Substitutions in a nanobody against a Lewinellaceae helix-turn-helix protein

The target is a helix-turn-helix protein from Lewinellaceae, possibly a single domain of it: MPIDPPRSYRKRDATWERLLRLMQEKKPYLDTKLVQQDIARQLHVSNRTLSRTLGEKANLHFSAFINQFRVEEARLLLRNENLSHLSLEAVAQMAGFNSRAVFYRCFTNMEKMSPAQFRANPRKNY

The starting nanobody, numbered sequentially along its chain like the target, is: EVQLLESGGGLVQPGGSLRLSCAASGRTFRGYRMAWFRQAPGKERELVSEIRLDGSIYYADSVKGRFTISRDNSKNTLYLQMNSLKPEDTAVYYCNAPQLRGDDAYDYWGQGTLVTVSS

The predicted pose of the binder on its target:
């Protein structure tokens, strides 16, 4: 007879899957005013449950989890030739960052070059 | 803390295939963006392929259609299936798993595994 995982473990597995689907389908991270409670409410879980899920499944706090998606969006915006005239601050805001300093640090740490370098480097085909 | 160990490299003839593995130990790598990079002699390290947090996948144009990245979360292992290998694929292949922590990142790299494609 197979042994089911504990009820709390299965709840966090389901919450994780729903969180990832929410990120993919609605891209809530693009909202510069997003707070953790907004996501918890959409998932019908408490903030505590969402924090535990993020720690268990991703080993991240909410802001770091969200900012990884925001960096990915910024990469796409910076590669879009139709948007090459936009300031880096505008790109950051379109990606959901409300702080230029946070954008630059997160982007640089994840992409191993600054946003300016990324836009200027035609070899960078992420 | 995460430790990454690549394996599966070797010598193969053009048109051949290899499967690289990257075993992660320590903390689970769930929630990491996982990637393969390569560095040919005298060249800069370049991104080959990656799996993002949302499951989306990227391939460099030079390998698209020939390489397949995959992940087995139950074994904490990342794979790179390399088919139709060409001499220009010769490089040391590295597994990489950066993760933000606040504004900073932990940047985990493996030791690398050598792939040589030669007749």
């Amino acid at each position: 007879m197979p042994i089911d995982p504990p009820r709390s473990y299965r709840k966090r597995d389901a919450t994780w899957e729903r969180l990832l689907r929410l990120m993919q389908e609605k891209k809530p991270y693009l909202d510069t005013k997003l707070v953790q409670q907004d996501i918890a409410r959409q998932l019908h879980v408490s903030n505590r449950t969402l924090s535990r899920t993020l720690g268990e499944k991703a080993n991240l706090h909410f802001s770091a989890f969200i900012n990884q998606f925001r960096v990915e969006e910024a990469r796409l915006l910076l590669r879009n030739e139709n948007l090459s005239h936009l300031s880096l601050e505008a790109v950051a805001q379109m990606a959901g960052f409300n702080s230029r300093a946070v954008f630059y640090r997160c982007f640089t740490n994840m992409e191993k070059m600054s946003p300016a370098q990324f836009r200027a480097n035609p070899r960078k085909n992420y | 803390e995460v430790q990454l160990l690549e394996s599966g490299g070797g010598l193969v003839q053009p048109g051949g295939s290899l499967r690289l593995s990257c075993a992660a130990s320590g903390r689970t790598f769930r929630g990491y963006r996982m990637a393969w990079f390569r560095q040919a002699p005298g060249k800069e390290r370049e991104l080959v392929s990656e799996i993002r947090l949302d499951g989306s996948i990227y391939y460099a144009d030079s390998v698209k259609g020939r390489f397949t990245i995959s992940r087995d979360n139950s074994k904490n292992t990342l794979y790179l299936q390399m088919n139709s290998l060409k001499p220009e694929d010769t490089a040391v292949y590295y597994c990489n798993a950066p993760q933000l922590r606040g504004d900073d990142a932990y940047d985990y790299w493996g030791q690398g595994t050598l792939v040589t494609v030669s007749s």

Every structure here, and every gain, loss or lack of change, is a computed estimate and not a measurement.

The first mutant combines Y58->N in the binder's CDR2 with L100->D in CDR3. Y58 rests against target N125 and Y126, while L100 lies against target N67, Q68, C106 and M110, its backbone hydrogen-bonded to Q68. The calculation disfavors the pair and yields no reliable pose. Putting a carboxylate in leucine's partly nonpolar site is probably costly, although the two effects cannot be separated. The starting design remains the parent sequence, on which the next mutant is built.

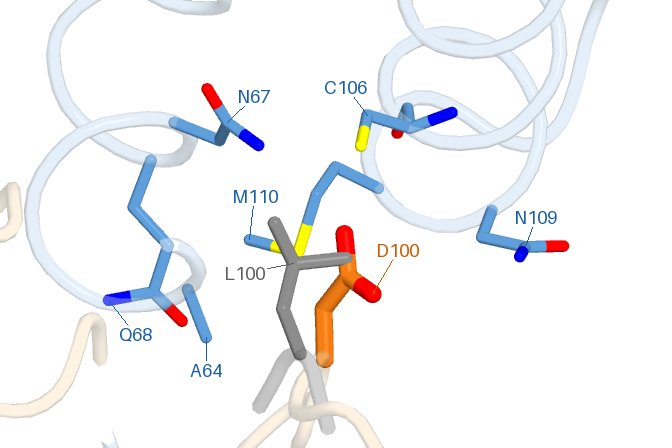
L100->D, overlaid on the earlier pose, near target Q68, C106 and M110, with the old side chain gray, the new one orange and target residues blue. These views use one predicted model apiece and draw its polar contacts as dashes; some don't hold up in repeat predictions, and the text doesn't count them.

Next, Y58->L is paired with D104->Q in CDR3. The tyrosine contacts target N125 and Y126, and the aspartate only grazes target N109. Predicted affinity falls. No dependable complex emerges to show why, and both substitutions are dropped.

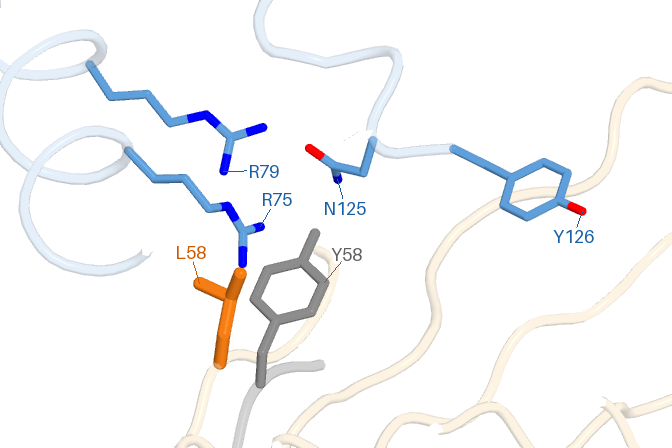
Y58->L near target R75, R79, N125 and Y126.

P98->A replaces a CDR3 proline that sits against target M110. This mutant is predicted to bind better and becomes the parent sequence. Alanine touches the same methionine, so the contacts do not explain the gain. Removing the proline ring may let the loop settle more comfortably.

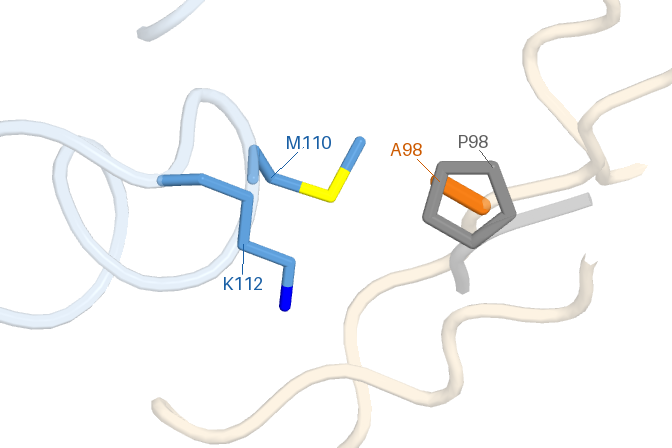
P98->A beside target M110 and K112.

Two aspartates are then replaced, by D54->N in CDR2 and D103->L in CDR3. D54 touches target F69 and makes a backbone hydrogen bond to target Q24. D103 lies against target R105 and C106, its backbone bonded to target N109. The result is a large predicted gain, and both substitutions are carried forward. N54 contacts F69 and target E72, with a backbone bond to the latter, while L103 keeps the R105 contact and the N109 bond. A neutral amide plausibly suits the neighborhood of E72 better than an acid, and leucine can lie along the hydrocarbon part of an arginine. Either substitution could account for most of the gain.

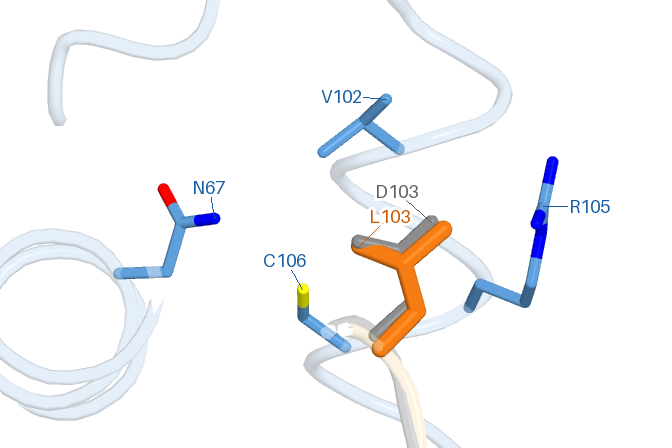
D103->L among target N67, V102, R105 and C106.

The next mutant carries T28->S and R30->S in CDR1, L53->I in CDR2 and Y106->V in CDR3. T28 touches target K57. R30 forms a salt bridge with target D13 and lies against target W16 and the like-charged K57. L53 contacts target F65, Q68 and F69, with a backbone bond to target E72, and Y106 has no lasting contact. Predicted affinity rises, and all four enter the parent sequence. Both serines hydrogen-bond to W16, S28 pairs backbone to backbone with K57, and I53 stays on Q68 and F69. V106 remains free of the target. Small polar residues may let CDR1 fit closely without repelling K57, but the credit belongs to the set.

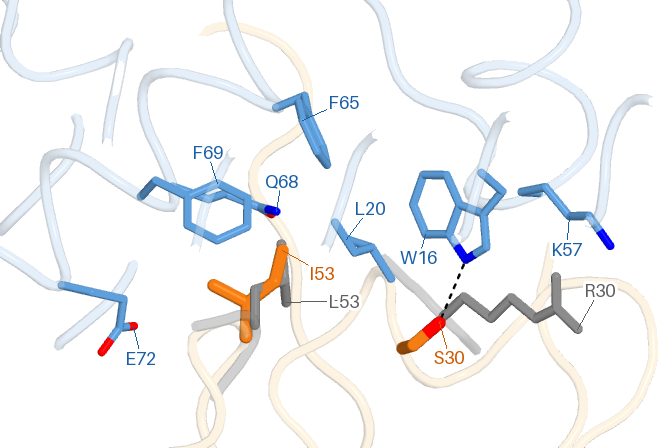
L53->I and R30->S with target W16, K57, F65, Q68 and F69.

G31->Y in CDR1 is combined with I53->V, G102->Y and L103->E. G31 just brushes target W16, A58, L60 and Q68, and G102 brushes target A64. I53 rests on target Q68 and F69, and L103 on target R105. This is a much poorer predicted binder, and it is set aside. Y31 fills space among its neighbors, Y102 bonds to target H61 and E103 forms a salt bridge with R105. However, V53 leaves F69, and binder R27, S28 and S30 lose hydrogen bonds. The added bulk may displace CDR1, costing more than the new contacts return.

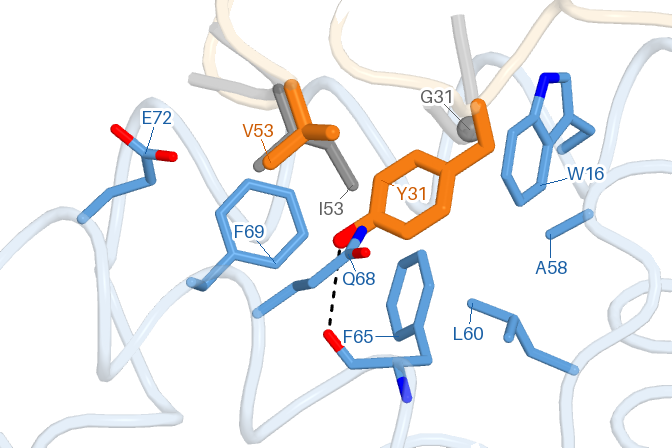
G31->Y and I53->V near target W16, L60, F65, Q68 and F69.

R52->D reverses a charge in CDR2. The arginine forms salt bridges with target E72 and E111, though it also lies against the like-charged target R75. The calculation disfavors this substitution. D52 places negative charge next to E72, and both bridges are gone. Binder R33 picks up a bridge to E72, apparently too little to compensate, so R52 stays.

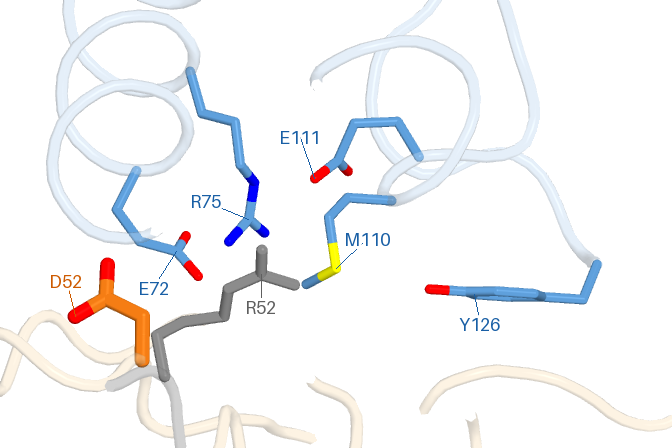
R52->D near target E72, R75 and E111.

Another mutant brings together R27->W, S30->W, R101->N and D104->M. In CDR1, R27 hydrogen-bonds to the backbone of target G55 and E56 and runs along target K57 to N59, while S30 bonds to target W16. R101 hardly touches N59. D104 now has a salt bridge to target R105 and a hydrogen bond to target N109. Predicted affinity falls sharply. W27 finds no stable partner, W30 leans on W16 and target L20, N101 meets target L60, and M104 only skims N109. Nonpolar bulk seems a poor exchange for these polar bonds taken together.

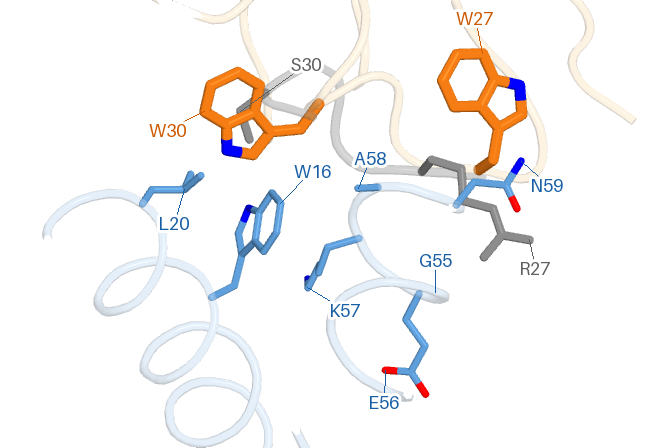
R27->W and S30->W near target W16, L20 and G55 to N59.

R27->T and S30->Y alter the same CDR1 positions, alongside Q99->N and A105->D in CDR3. R27 and S30 hold the target's G55–E56 backbone and W16, respectively. Q99 bonds to the backbone of target A58 and touches target L60, and A105 sits on target N109 and M110. A large predicted loss follows, with no trustworthy pose. The shorter side chains at 27 and 99 might fail to reach their partners, but this is conjecture.

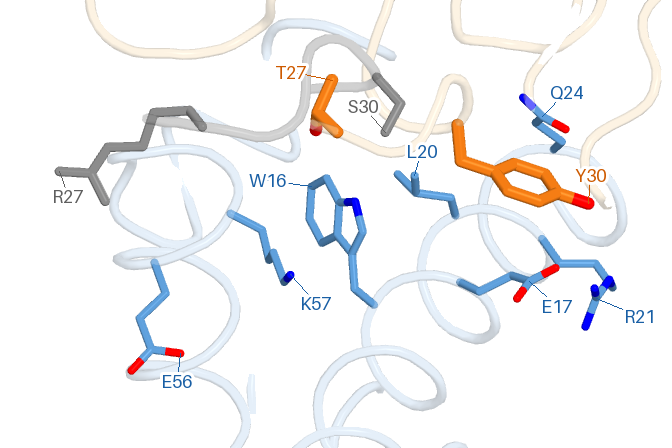
S30->Y and R27->T near target W16, L20, E56 and K57.

Y32->H in CDR1 comes with the reversion N54->D. Y32 hydrogen-bonds to the backbone of target A58, and N54 contacts target F69 and E72. The mutant is predicted to bind much worse. H32 scarcely reaches A58, binder R27 and S28 lose their bonds to the target backbone, and D54 sits close to the like-charged E72. Repulsion there would agree with the earlier predicted gain on removing this aspartate, although neither mutant isolates it.

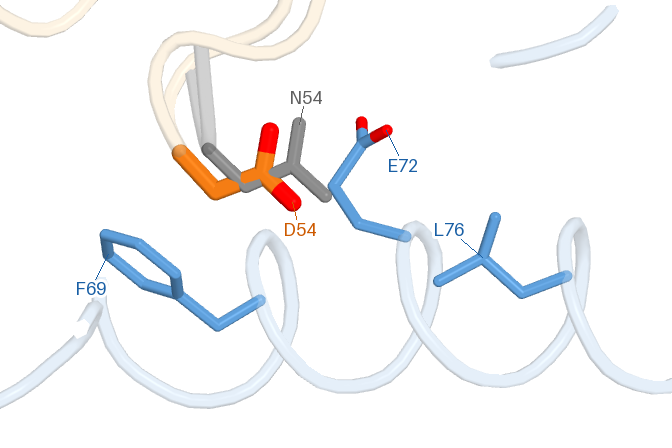
N54->D beside target F69, E72 and L76.

Q99->L is made alone, replacing the glutamine that bonds to the backbone of target A58 and touches target L60. It is strongly disfavored by the calculation. Leucine keeps the L60 contact but cannot make the side-chain hydrogen bond, and binder R27 and S28 lose their bonds to the backbone of target G55 and K57. The amide probably helps secure this whole stretch of the target, which a nonpolar group of similar size cannot do.

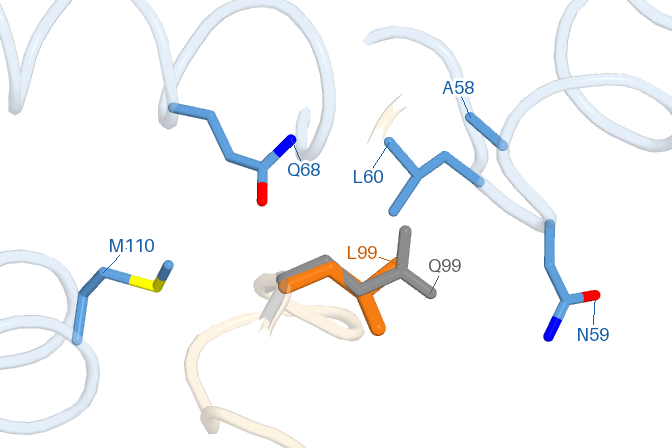
Q99->L near target A58, N59 and L60.

L100->R and L103->Y exchange two CDR3 leucines. L100 lies against target N67, Q68, C106 and M110, and L103 against target R105, with a backbone bond to target N109. Predicted affinity drops steeply. The binder shifts, and Y103 loses steady contact. R100 bonds to the N109 backbone but leaves N67 and C106 and approaches the like-charged target K112. The larger side chains probably do not fit the original arrangement, and both leucines are retained.

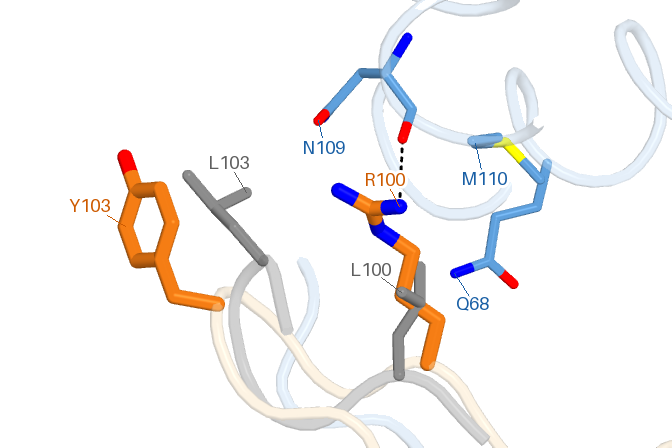
L100->R and L103->Y near target Q68, N109 and M110, with the old binder overlaid on the new pose.

The following mutant contains R27->Y, S28->L, L100->V and D104->I. R27 and S28 bond to the target backbone from G55 to K57, and S28 also to target W16. L100 occupies its site by target C106 and M110, and D104 engages target R105 and N109. The predicted loss is large, and no pose can be assigned with confidence. With both CDR1 and CDR3 altered, the cause cannot be traced to one position.

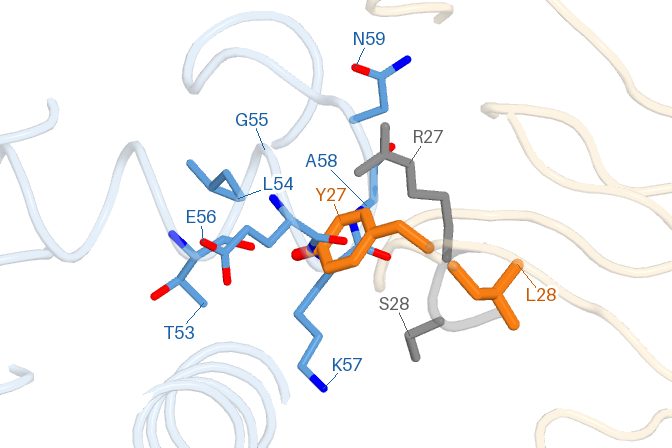
R27->Y and S28->L, overlaid on the earlier pose, along target T53 to N59.

R52->K and L100->F each preserve the chemical class of the residue. R52 bridges target E72 and E111, and L100 nestles against target Q68, C106 and M110. This too is a far poorer predicted binder, without a reliable pose. Lysine may not reproduce arginine's forked reach, or the phenyl ring may be too large for the leucine site.

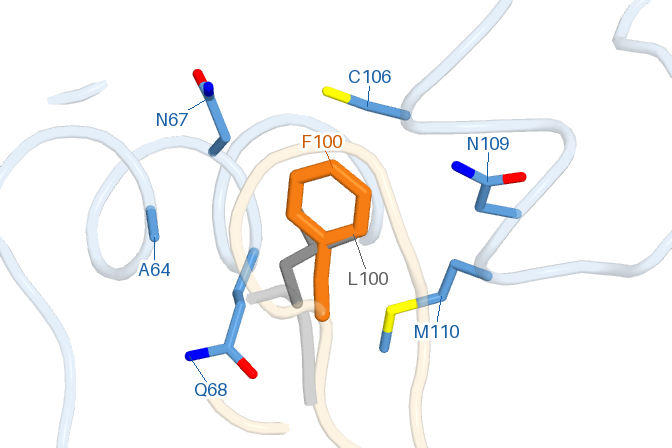
L100->F near target N67, Q68, C106 and M110.

D104->S removes the carboxylate that pairs with target R105 and hydrogen-bonds to target N109. Predicted affinity falls. Serine makes neither bond and only grazes N109, and binder S28 and S30 also lose hydrogen bonds. Because the substitution is made alone, it suggests that this site needs aspartate's charge or reach, and that polarity by itself is insufficient.

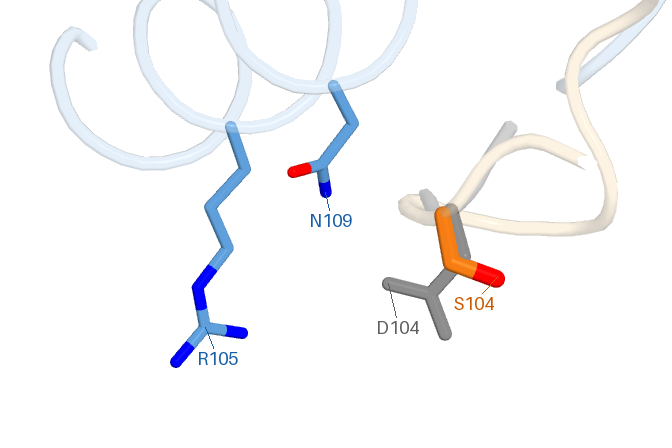
D104->S beside target R105 and N109.

S28->T, G31->F, N54->D and A98->G are then made together. S28 bonds to target W16 and K57, and N54 touches target F69 and E72. G31 lightly contacts the patch around W16 and target L60, as A98 does target M110. The calculation heavily disfavors the combination and gives no dependable complex. A ring at 31 and an acid at 54 have each appeared in earlier large predicted losses, making them plausible but unproven causes.

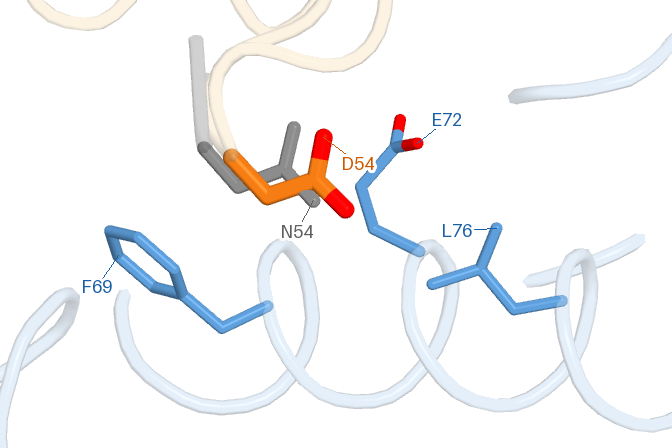
N54->D near target F69, E72 and L76.

R52->S is paired with L100->P, replacing the arginine between target E72 and E111 and the leucine against target N67, Q68, C106 and M110. The mutant is predicted to bind far worse. In a shifted pose, S52 has a hydrogen bond to E72 in place of the salt bridges, and P100 holds on only to Q68. The shorter side chains probably leave both sites underfilled.

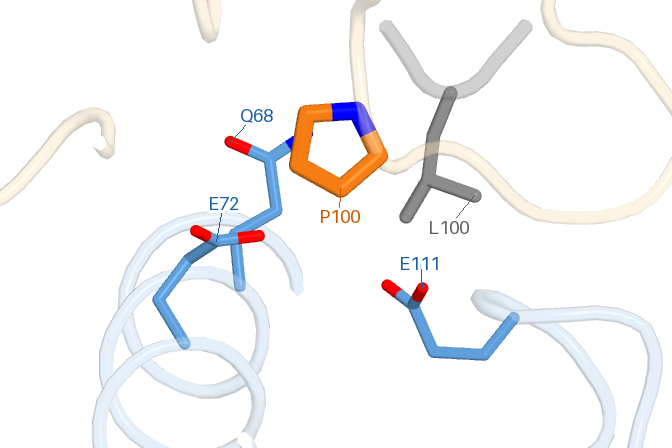
L100->P near target Q68, E72 and E111, with the old binder overlaid on the new pose.

Y32->T, N54->M, Y58->E and R101->Q make up the next mutant. Y32 bonds to the backbone of target A58, and N54 contacts target F69 and E72. Y58 by now barely reaches target R123 and N125, and R101 barely reaches target N59. Predicted affinity is essentially unchanged, and the parent sequence is kept. T32 and Q101 have no steady contacts, and binder R27 loses its bonds to the target backbone. Meanwhile M54 lies against target Q24 and F69, and E58 forms salt bridges with target R75 and R79. The new interactions may offset those lost.

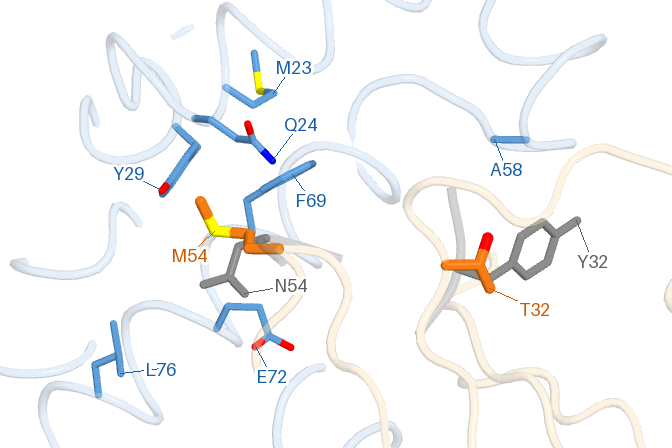
N54->M and Y32->T near target Q24, A58, F69 and E72.

The best design carries T28->S, R30->S, L53->I, D54->N, P98->A, D103->L and Y106->V. It has a confidently modelled interface and is predicted to bind far better than the start. Its sequence is: EVQLLESGGGLVQPGGSLRLSCAASGRSFSGYRMAWFRQAPGKERELVSEIRINGSIYYADSVKGRFTISRDNSKNTLYLQMNSLKPEDTAVYYCNAAQLRGLDAVDYWGQGTLVTVSS

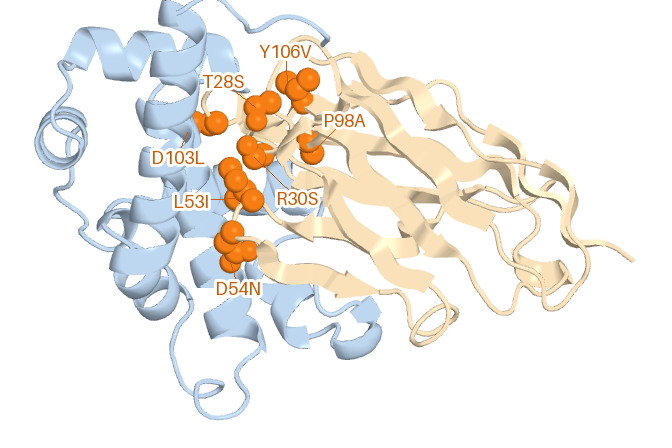
The final complex, with the target pale blue, the binder pale orange and the side chains that differ from the start as orange spheres.

Against this target, the predictions favor a CDR3 that combines compact nonpolar side chains with well-placed polar ones. Single substitutions support alanine over proline at 98, glutamine at 99 for the target A58 backbone, and aspartate at 104 for target R105 and N109. Leucine is favored at 100, against target C106 and M110, and at 103, along R105, although alternatives at these positions were tested only alongside other substitutions.

In CDR2, the predictions favor arginine at 52 for target E72 and E111, isoleucine at 53 on target Q68 and F69, and an uncharged residue at 54. In CDR1, they favor serines at 28 and 30 near target W16 and glycine at 31. R27 and Y32 bond to the target backbone, though one mutant gives up those bonds at no net predicted cost. The features to avoid, by these calculations, are acids beside target E72, aromatic bulk at binder positions 27, 30 and 31, and nonpolar replacements for the polar groups at 99 and 104.